The surface this nanobody covers on a bacterial MoaD family protein is a patch of hydrophobic strand residues, bordered by a histidine-bearing stretch, a short polar helix and the C-terminal tail. The structures and binding changes described here are a computational model's predictions, not observations.

The target: MLIKYFADVRQLSGCEDQPWTKAAPTLRELLEGLGAQHGAGFRERVFSGQELSPTIIILVNGHHVAHLQGLQTKLGPEDTVAIFPMVAGG

The starting nanobody: EVQLVESGGGLVQPGGSLRLSCTASGMIPNVLLWGWYRQAPGNQRELAATISFEGVTSYADSVKGRFTISRDKNTVYLQMNSLKPEDTAVYYCHLVREPNSDLVYNYWGQGTQVTVSS

The predicted pose of the binder on its target:
């Protein structure tokens, strides 16, 4: 699967695009694996406690995860996951 | 700078239809996501529908099959059919764009009232 990072999430990951070939049957397990790789700053950015941060937008194949099963959204090897923040703008 | 202007709200009977429009002022390169939130009195704001820059649509379960989001250049539309009293809310247009690699900008419309009389 392919992970795309934007804005400050990209700075925390250190890359724009990342292939992920490890087992990640749900979004939670993916994000936990990414946090383990990128460090506590990344994990603290995407999680608020045990829940997805309300300031993070995640799309799976262009679909917003709030319209799927949130952190329990099932993932497959052909999926694209986009991760970007909600930040104040103009 | 970008400003979002919503229109198309109003009062409608149950089973009726409305078409919301949200027009962005100026050029909006690098749109990541465009969509509609709604907020009924006493409730939290809910994400009703989104369209990605690739044209992929996403809907809340409560509106699937009844609402259709679409985009034409600088305008995003929400076609709302088979309206129900529970669809009564202020509807807010929301645009997310990335003008450069380090920033993501969020823009909100002023809100447009949709009232479905019971």
């Amino acid at each position: 699967m392919l992970i795309k990072y934007f804005a400050d999430v990209r700075q925390l990951s250190g890359c724009e695009d990342q292939p992920w070939t490890k087992a990640a049957p749900t979004l939670r397990e993916l994000l936990e694996g990414l946090g383990a790789q990128h460090g506590a700053g990344f994990r603290e950015r995407v999680f608020s406690g045990q829940e997805l941060s309300p300031t993070i937008i995640i799309l799976v194949n262009g679909h917003h995860v709030a319209h799927l099963q949130g952190l329990q959204t099932k993932l497959g090897p052909e999926d694209t996951v986009a991760i970007f923040p909600m930040v104040a703008g103009g | 700078e970008v400003q979002l202007v919503e229109s198309g709200g109003g009062l409608v009977q149950p089973g009726g239809s409305l078409r919301l429009s949200c027009t962005a002022s100026g050029m909006i390169p690098n749109v990541l996501l465009w969509g509609w939130y709604r907020q009924a009195p006493g409730n939290q704001r809910e994400l009703a529908a989104t369209i990605s820059f690739e044209g992929v649509t996403s809907y809340a379960d409560s509106v699937k099959g009844r609402f259709t989001i679409s985009r034409d250049k600088n305008t995003v539309y929400l076609q709302m059919n088979s309206l129900k009293p529970e669809d009564t809310a202020v509807y807010y247009c929301h645009l997310v764009r990335e003008p450069n690699s380090d920033l993501v900008y969020n823009y909100w419309g002023q809100g447009t009232q949709v009232t479905v009389s019971s």

Residues are numbered sequentially along each chain, not by an antibody scheme. At the start, the binder's CDR1 lies on the target's F6, L59 and F84. CDR2 follows the target from G62 to H67, while CDR3 reaches both the helix at R10 and the tail at V87. Every mutation is in the binder, and each variant is compared with the running best.

S58P, in CDR2, is predicted to be harmful. The serine rests against the target's H63 and H67 and hydrogen-bonds to H67 through both side chain and backbone. With proline, the model cannot place the binder reliably. Proline has neither a hydroxyl nor an amide hydrogen and constrains the backbone, any of which could upset this pairing.

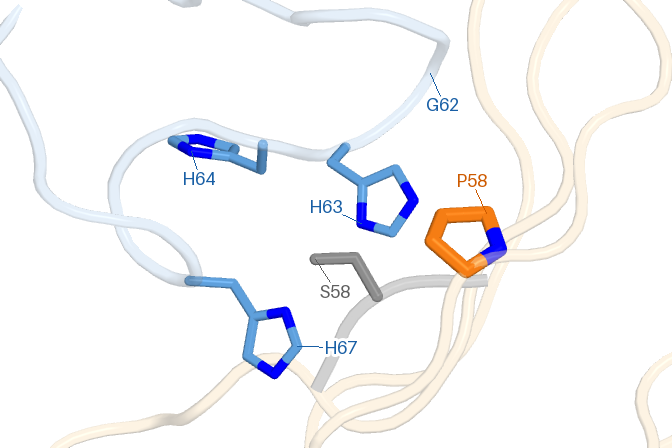
S58P beside the target's H63, H64 and H67, with the old side chain gray, the new one orange and target residues blue. Each close-up shows one of several predicted models, with close polar atoms joined by dashes; only those that persist from model to model count as bonds in the text.

Y105V, in CDR3, is predicted to be harmless, leaving things about level, and is not kept. The tyrosine only grazes the target's V87, and valine makes no lasting contact. The binder's Y37 and H94 gain contact with the target's M86, without evident benefit.

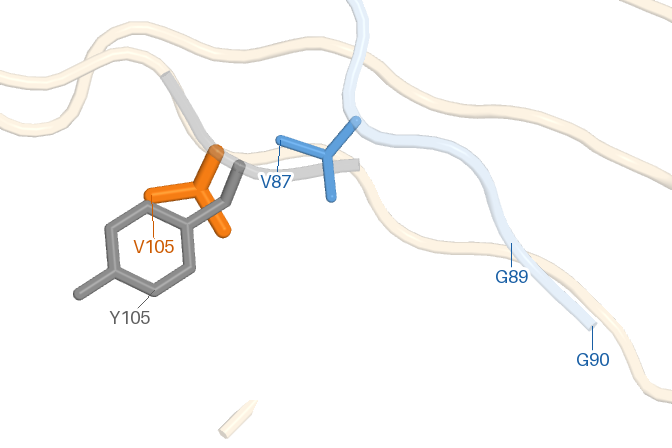
Y105V with the target's V87, G89 and G90.

At the next position, N106W is predicted to be damaging. The asparagine lies against the target's M86 and V87 and hydrogen-bonds to the V87 backbone, whereas the tryptophan variant has no dependable binding mode. The indole is probably too large to fit beside the tail.

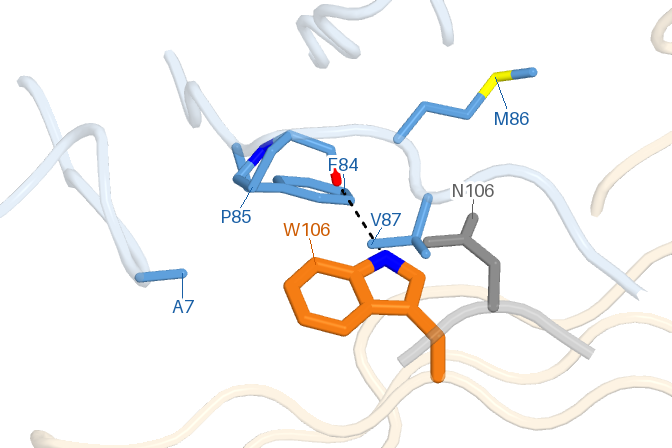
N106W among the target's F84, P85, M86 and V87.

The CDR2 pair T50D/V56Y is predicted to be harmful. T50 lightly brushes the target's H64 and H67, and V56 sits against its G62 and H63. With both replaced, the binder's placement becomes uncertain. A partly buried carboxylate or a crowded aromatic ring could be responsible, and this variant cannot separate them.

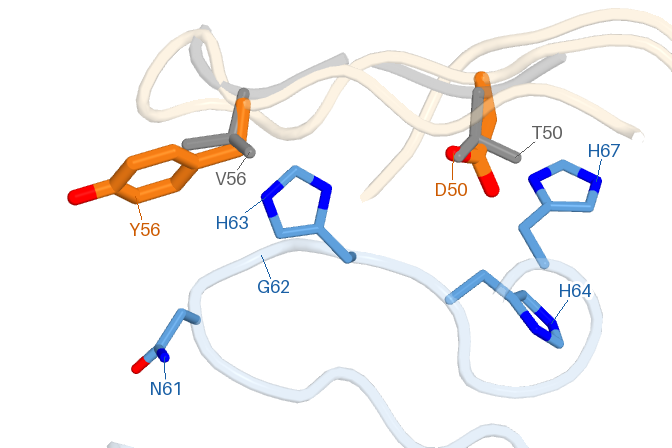
T50D/V56Y laid onto the earlier design's pose, near the target's G62, H63, H64 and H67.

V96I, in CDR3, is predicted to be helpful and becomes the running best. Isoleucine contacts the target's F84, as valine did. Around it, the binder's L33 gains contact with F84, its H94 with M86, and its S58 hydrogen-bonds to the target's H64 backbone. The extra carbon plausibly fills space over the hydrophobic patch and helps the neighbors settle.

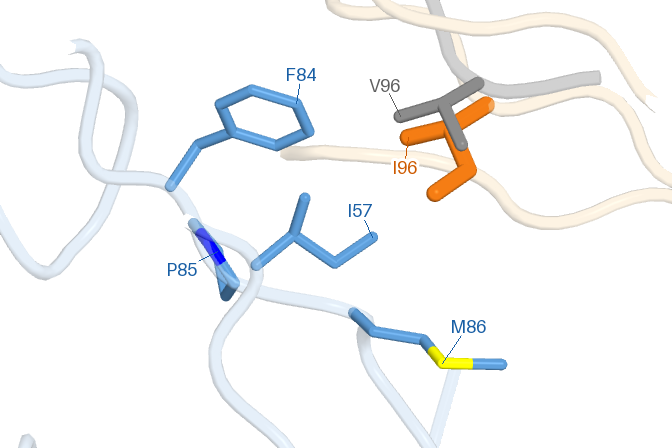
V96I with the target's I57, F84, P85 and M86.

Together, the CDR3 mutations S101R/D102E are predicted to be advantageous, and both are carried forward. S101 by now only skims the target's R10. Arginine lies along R10, makes a backbone hydrogen bond to it and forms a salt bridge with the target's E16, which may offset having two positive charges close together. Position 102 trades a hydrogen bond to the target's Q11 for faint contact with A7, D8 and Q11, and the binder's S58 loses its backbone bond to H67. The salt bridge is an appealing explanation, but neither mutation is tested alone.

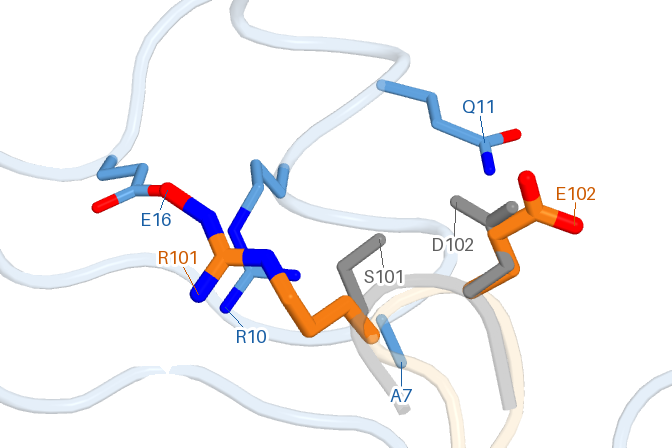
S101R/D102E with the target's A7, R10, Q11 and E16.

E98Q, also in CDR3, is predicted to be severely damaging. The glutamate lies on the target's F6, hydrogen-bonds to the A7 backbone and forms a salt bridge with R10. Glutamine retains only the F6 contact. The binder's R101 picks up F6 and A7 but nears the target's positively charged K4, while L33, F53 and S58 of the binder each lose a contact. Because the two side chains are so alike in shape, the negative charge appears to be what matters.

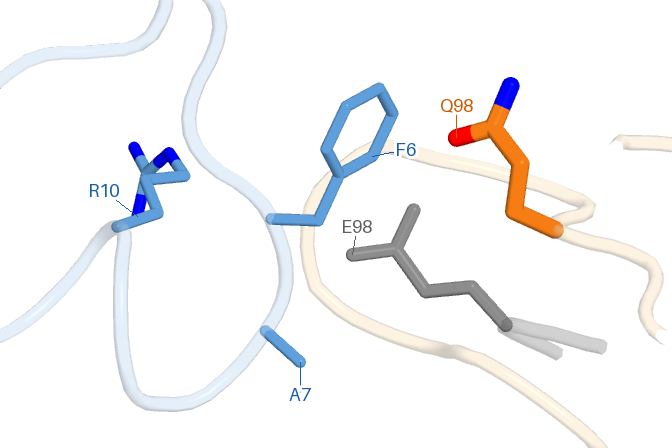
E98Q facing the target's F6, A7 and R10.

N106K is predicted to be very harmful. In the running best, the asparagine touches the target's M86 and hydrogen-bonds to its backbone. Lysine keeps the contact without the bond, and the binder's L33, S58 and A60 lose interactions with F84, H64 and H67, respectively. As with tryptophan, a larger side chain may be displacing the binder.

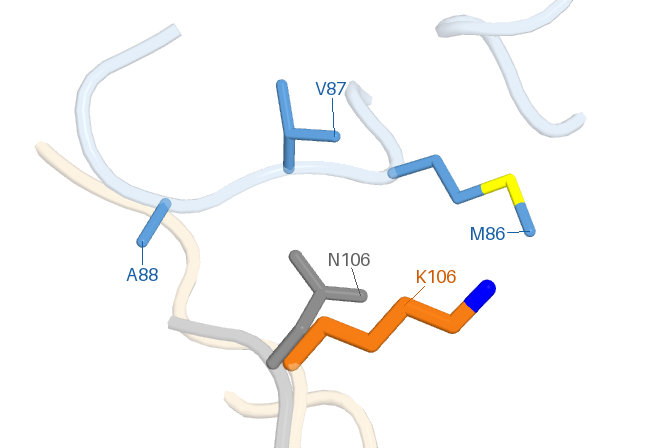
N106K beside the target's M86, V87 and A88.

In CDR1, L33E is predicted to be highly damaging. The leucine nestles against the target's I57, L59 and F84, and with glutamate no convincing complex emerges. A carboxylate here would presumably have to shed its water with only hydrocarbon to replace it.

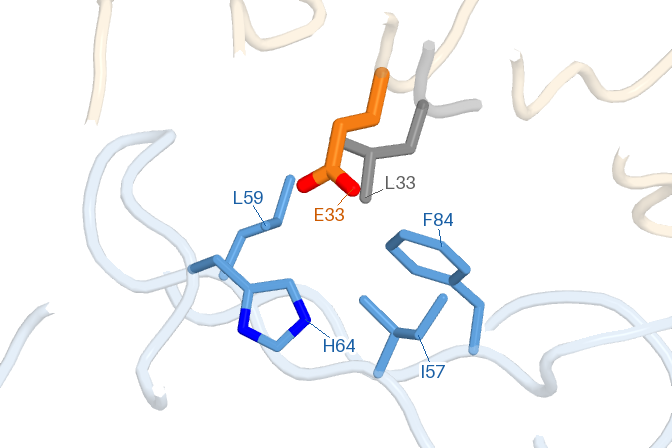
L33E over the target's I57, L59, H64 and F84.

S52K, in CDR2, is predicted to be strongly harmful. The serine sits against the target's G62, and the lysine variant finds no settled orientation. Glycine lets a partner come very close to the backbone, which likely leaves little room for a long, charged side chain.

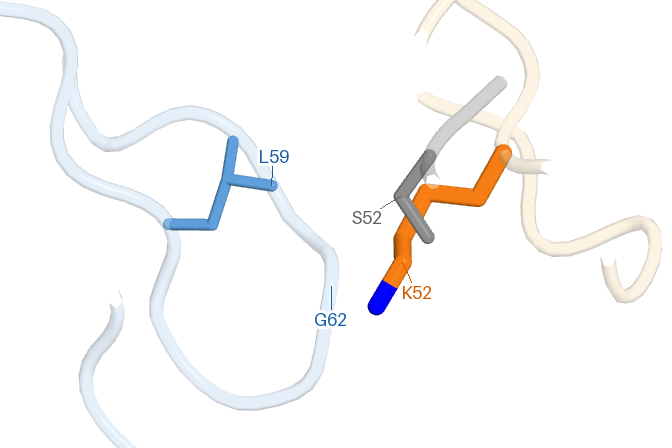
S52K next to the target's L59 and G62.

E102F is predicted to be tolerated, with little change either way, so glutamate stays. The ring rests on the target's Q11, whereas glutamate only brushes A7, D8 and Q11. That such different residues fare alike suggests this side chain contributes little.

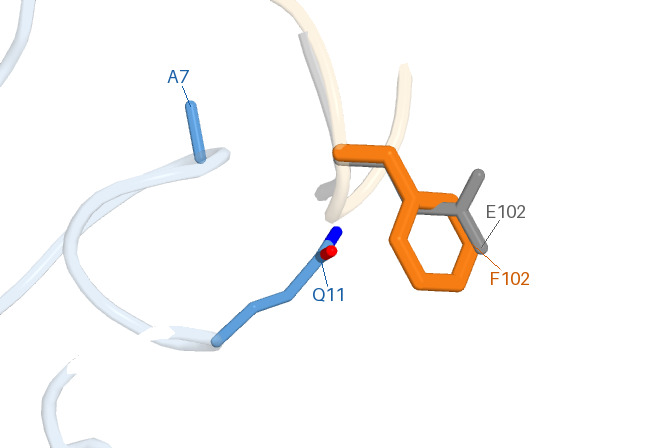
E102F with the target's A7 and Q11.

Combining L33V/S58H is predicted to be very damaging. L33 covers the target's I57, L59 and F84, while S58 touches H63 and hydrogen-bonds to H67 and the H64 backbone. The double mutant cannot be positioned with confidence. Valine may fall short of the patch, or histidine may crowd the serine's site, and the blame cannot be assigned.

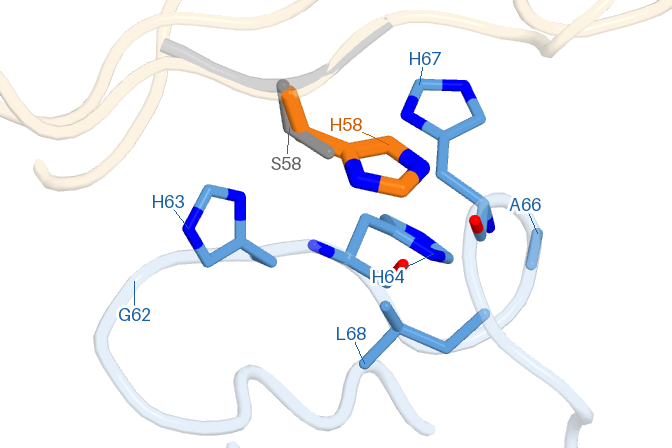
S58H from the L33V/S58H variant, laid onto the earlier design's pose near the target's H63, H64 and H67.

Y105A is predicted to be helpful and joins the running best. Neither tyrosine nor alanine holds a steady contact with the target, but the binder's adjacent V104 gains one with V87. The benefit is probably indirect: alanine may let CDR3 settle against the tail in a way that the bulkier tyrosine and valine do not.

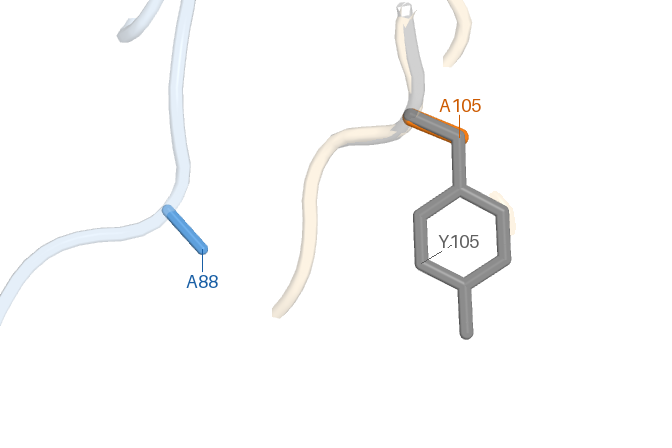
Y105A near the target's A88.

Back in CDR2, V56R is predicted to be markedly harmful. Valine contacts the target's G62 and H63, and arginine keeps only G62. A compact nonpolar group seems to suit this spot, consistent with the earlier result for the pair containing V56Y.

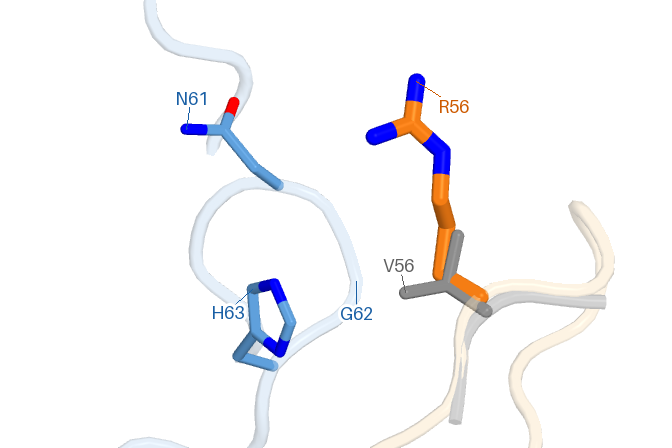
V56R with the target's N61, G62 and H63.

The CDR1 mutation L32I is predicted to be severely damaging. Both isomers contact the target's F6 and F84, and the only interaction lost is a backbone hydrogen bond between the binder's E102 and the target's D8. The contacts hardly explain so large an effect, though branching nearer the backbone might spoil the fit against the rings.

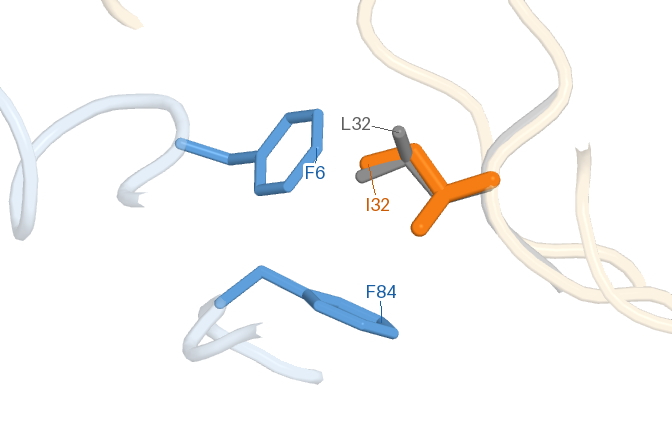
L32I against the target's F6 and F84.

L33S is predicted to be very harmful. Leucine here contacts the target's L59 and F84, while serine leaves the model without a trustworthy complex. A small polar group probably leaves the hydrophobic patch poorly covered.

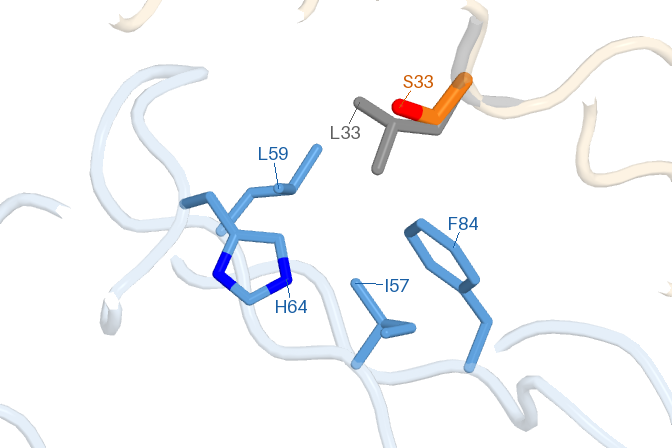
L33S laid onto the earlier design's pose, with the target's I57, L59, H64 and F84.

N106S is predicted to be advantageous and is carried forward. By this stage the asparagine makes only glancing contact with the target's M86 and V87, and serine does the same, so no new interaction accounts for the gain. Set beside tryptophan and lysine, the result suggests that a small residue fits best along the tail.

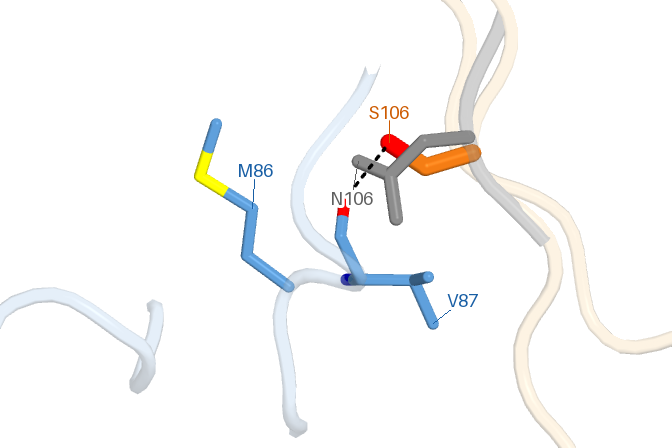
N106S beside the target's M86 and V87.

Y59F, in CDR2, is predicted to be harmless but brings no real gain, and tyrosine is retained. Both residues hydrogen-bond to the target's H67 through their backbone, so the hydroxyl appears dispensable.

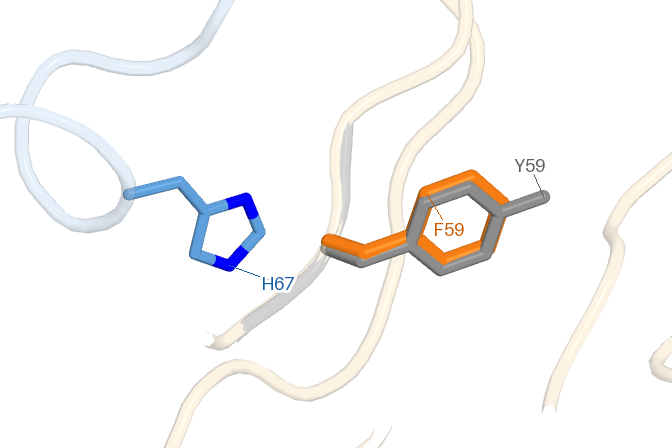
Y59F with the target's H67.

L33I is predicted to be harmful. Isoleucine keeps leucine's contact with the target's F84 but loses the one with L59. The loss is milder than with glutamate or serine, which suggests that hydrophobicity meets part of the need and leucine's shape supplies the rest.

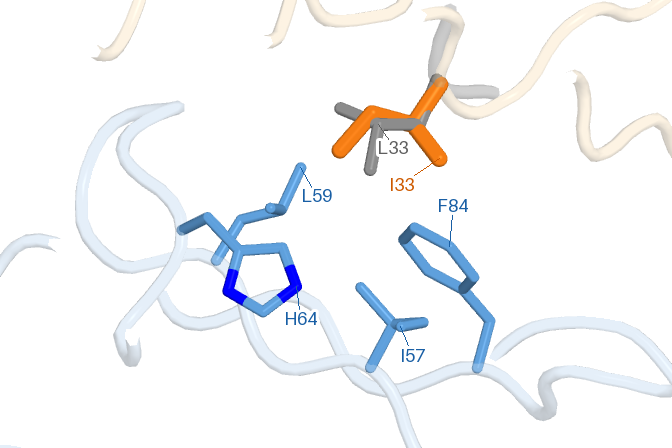
L33I over the target's I57, L59, H64 and F84.

The best design overall carries V96I/S101R/D102E/Y105A/N106S, all in CDR3. It is predicted to bind far better than the starting nanobody, with a confidently modelled interface.

Its sequence: EVQLVESGGGLVQPGGSLRLSCTASGMIPNVLLWGWYRQAPGNQRELAATISFEGVTSYADSVKGRFTISRDKNTVYLQMNSLKPEDTAVYYCHLIREPNRELVASYWGQGTQVTVSS

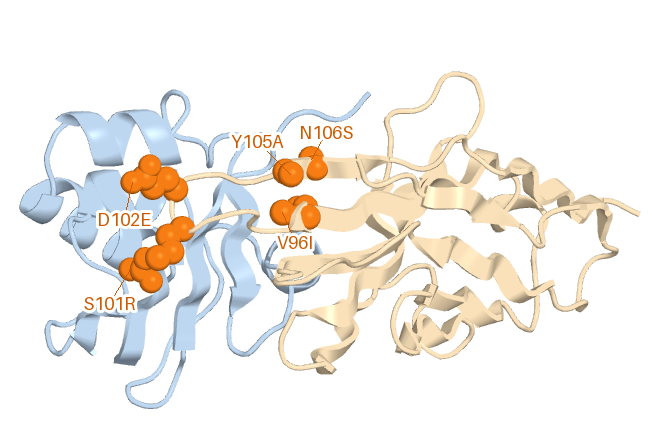
The final complex, with the target pale blue, the binder pale orange and side chains that differ from the start as orange spheres.

For this target, the predictions favor a closely fitted hydrophobic center: leucines at binder positions 32 and 33 over the target's F6, L59 and F84, and isoleucine at 96 against its I57, F84 and M86. At the polar edge, they favor the binder's E98 paired with the target's R10. Arginine at 101, reaching the target's E16, is supported only in combination with D102E, and position 102 accepts glutamate or phenylalanine.

Along the target's G62 to H67, the predictions favor the compact S52, V56 and S58 of CDR2, together with backbone hydrogen bonds to H63 and H67. Near the tail, they favor small residues, alanine at binder position 105 and serine at 106. The changes to avoid in the binder are polar or charged groups at 33, isoleucine in place of either CDR1 leucine, loss of the charge at 98, proline at 58, and long or bulky side chains at 52, 56 and 106.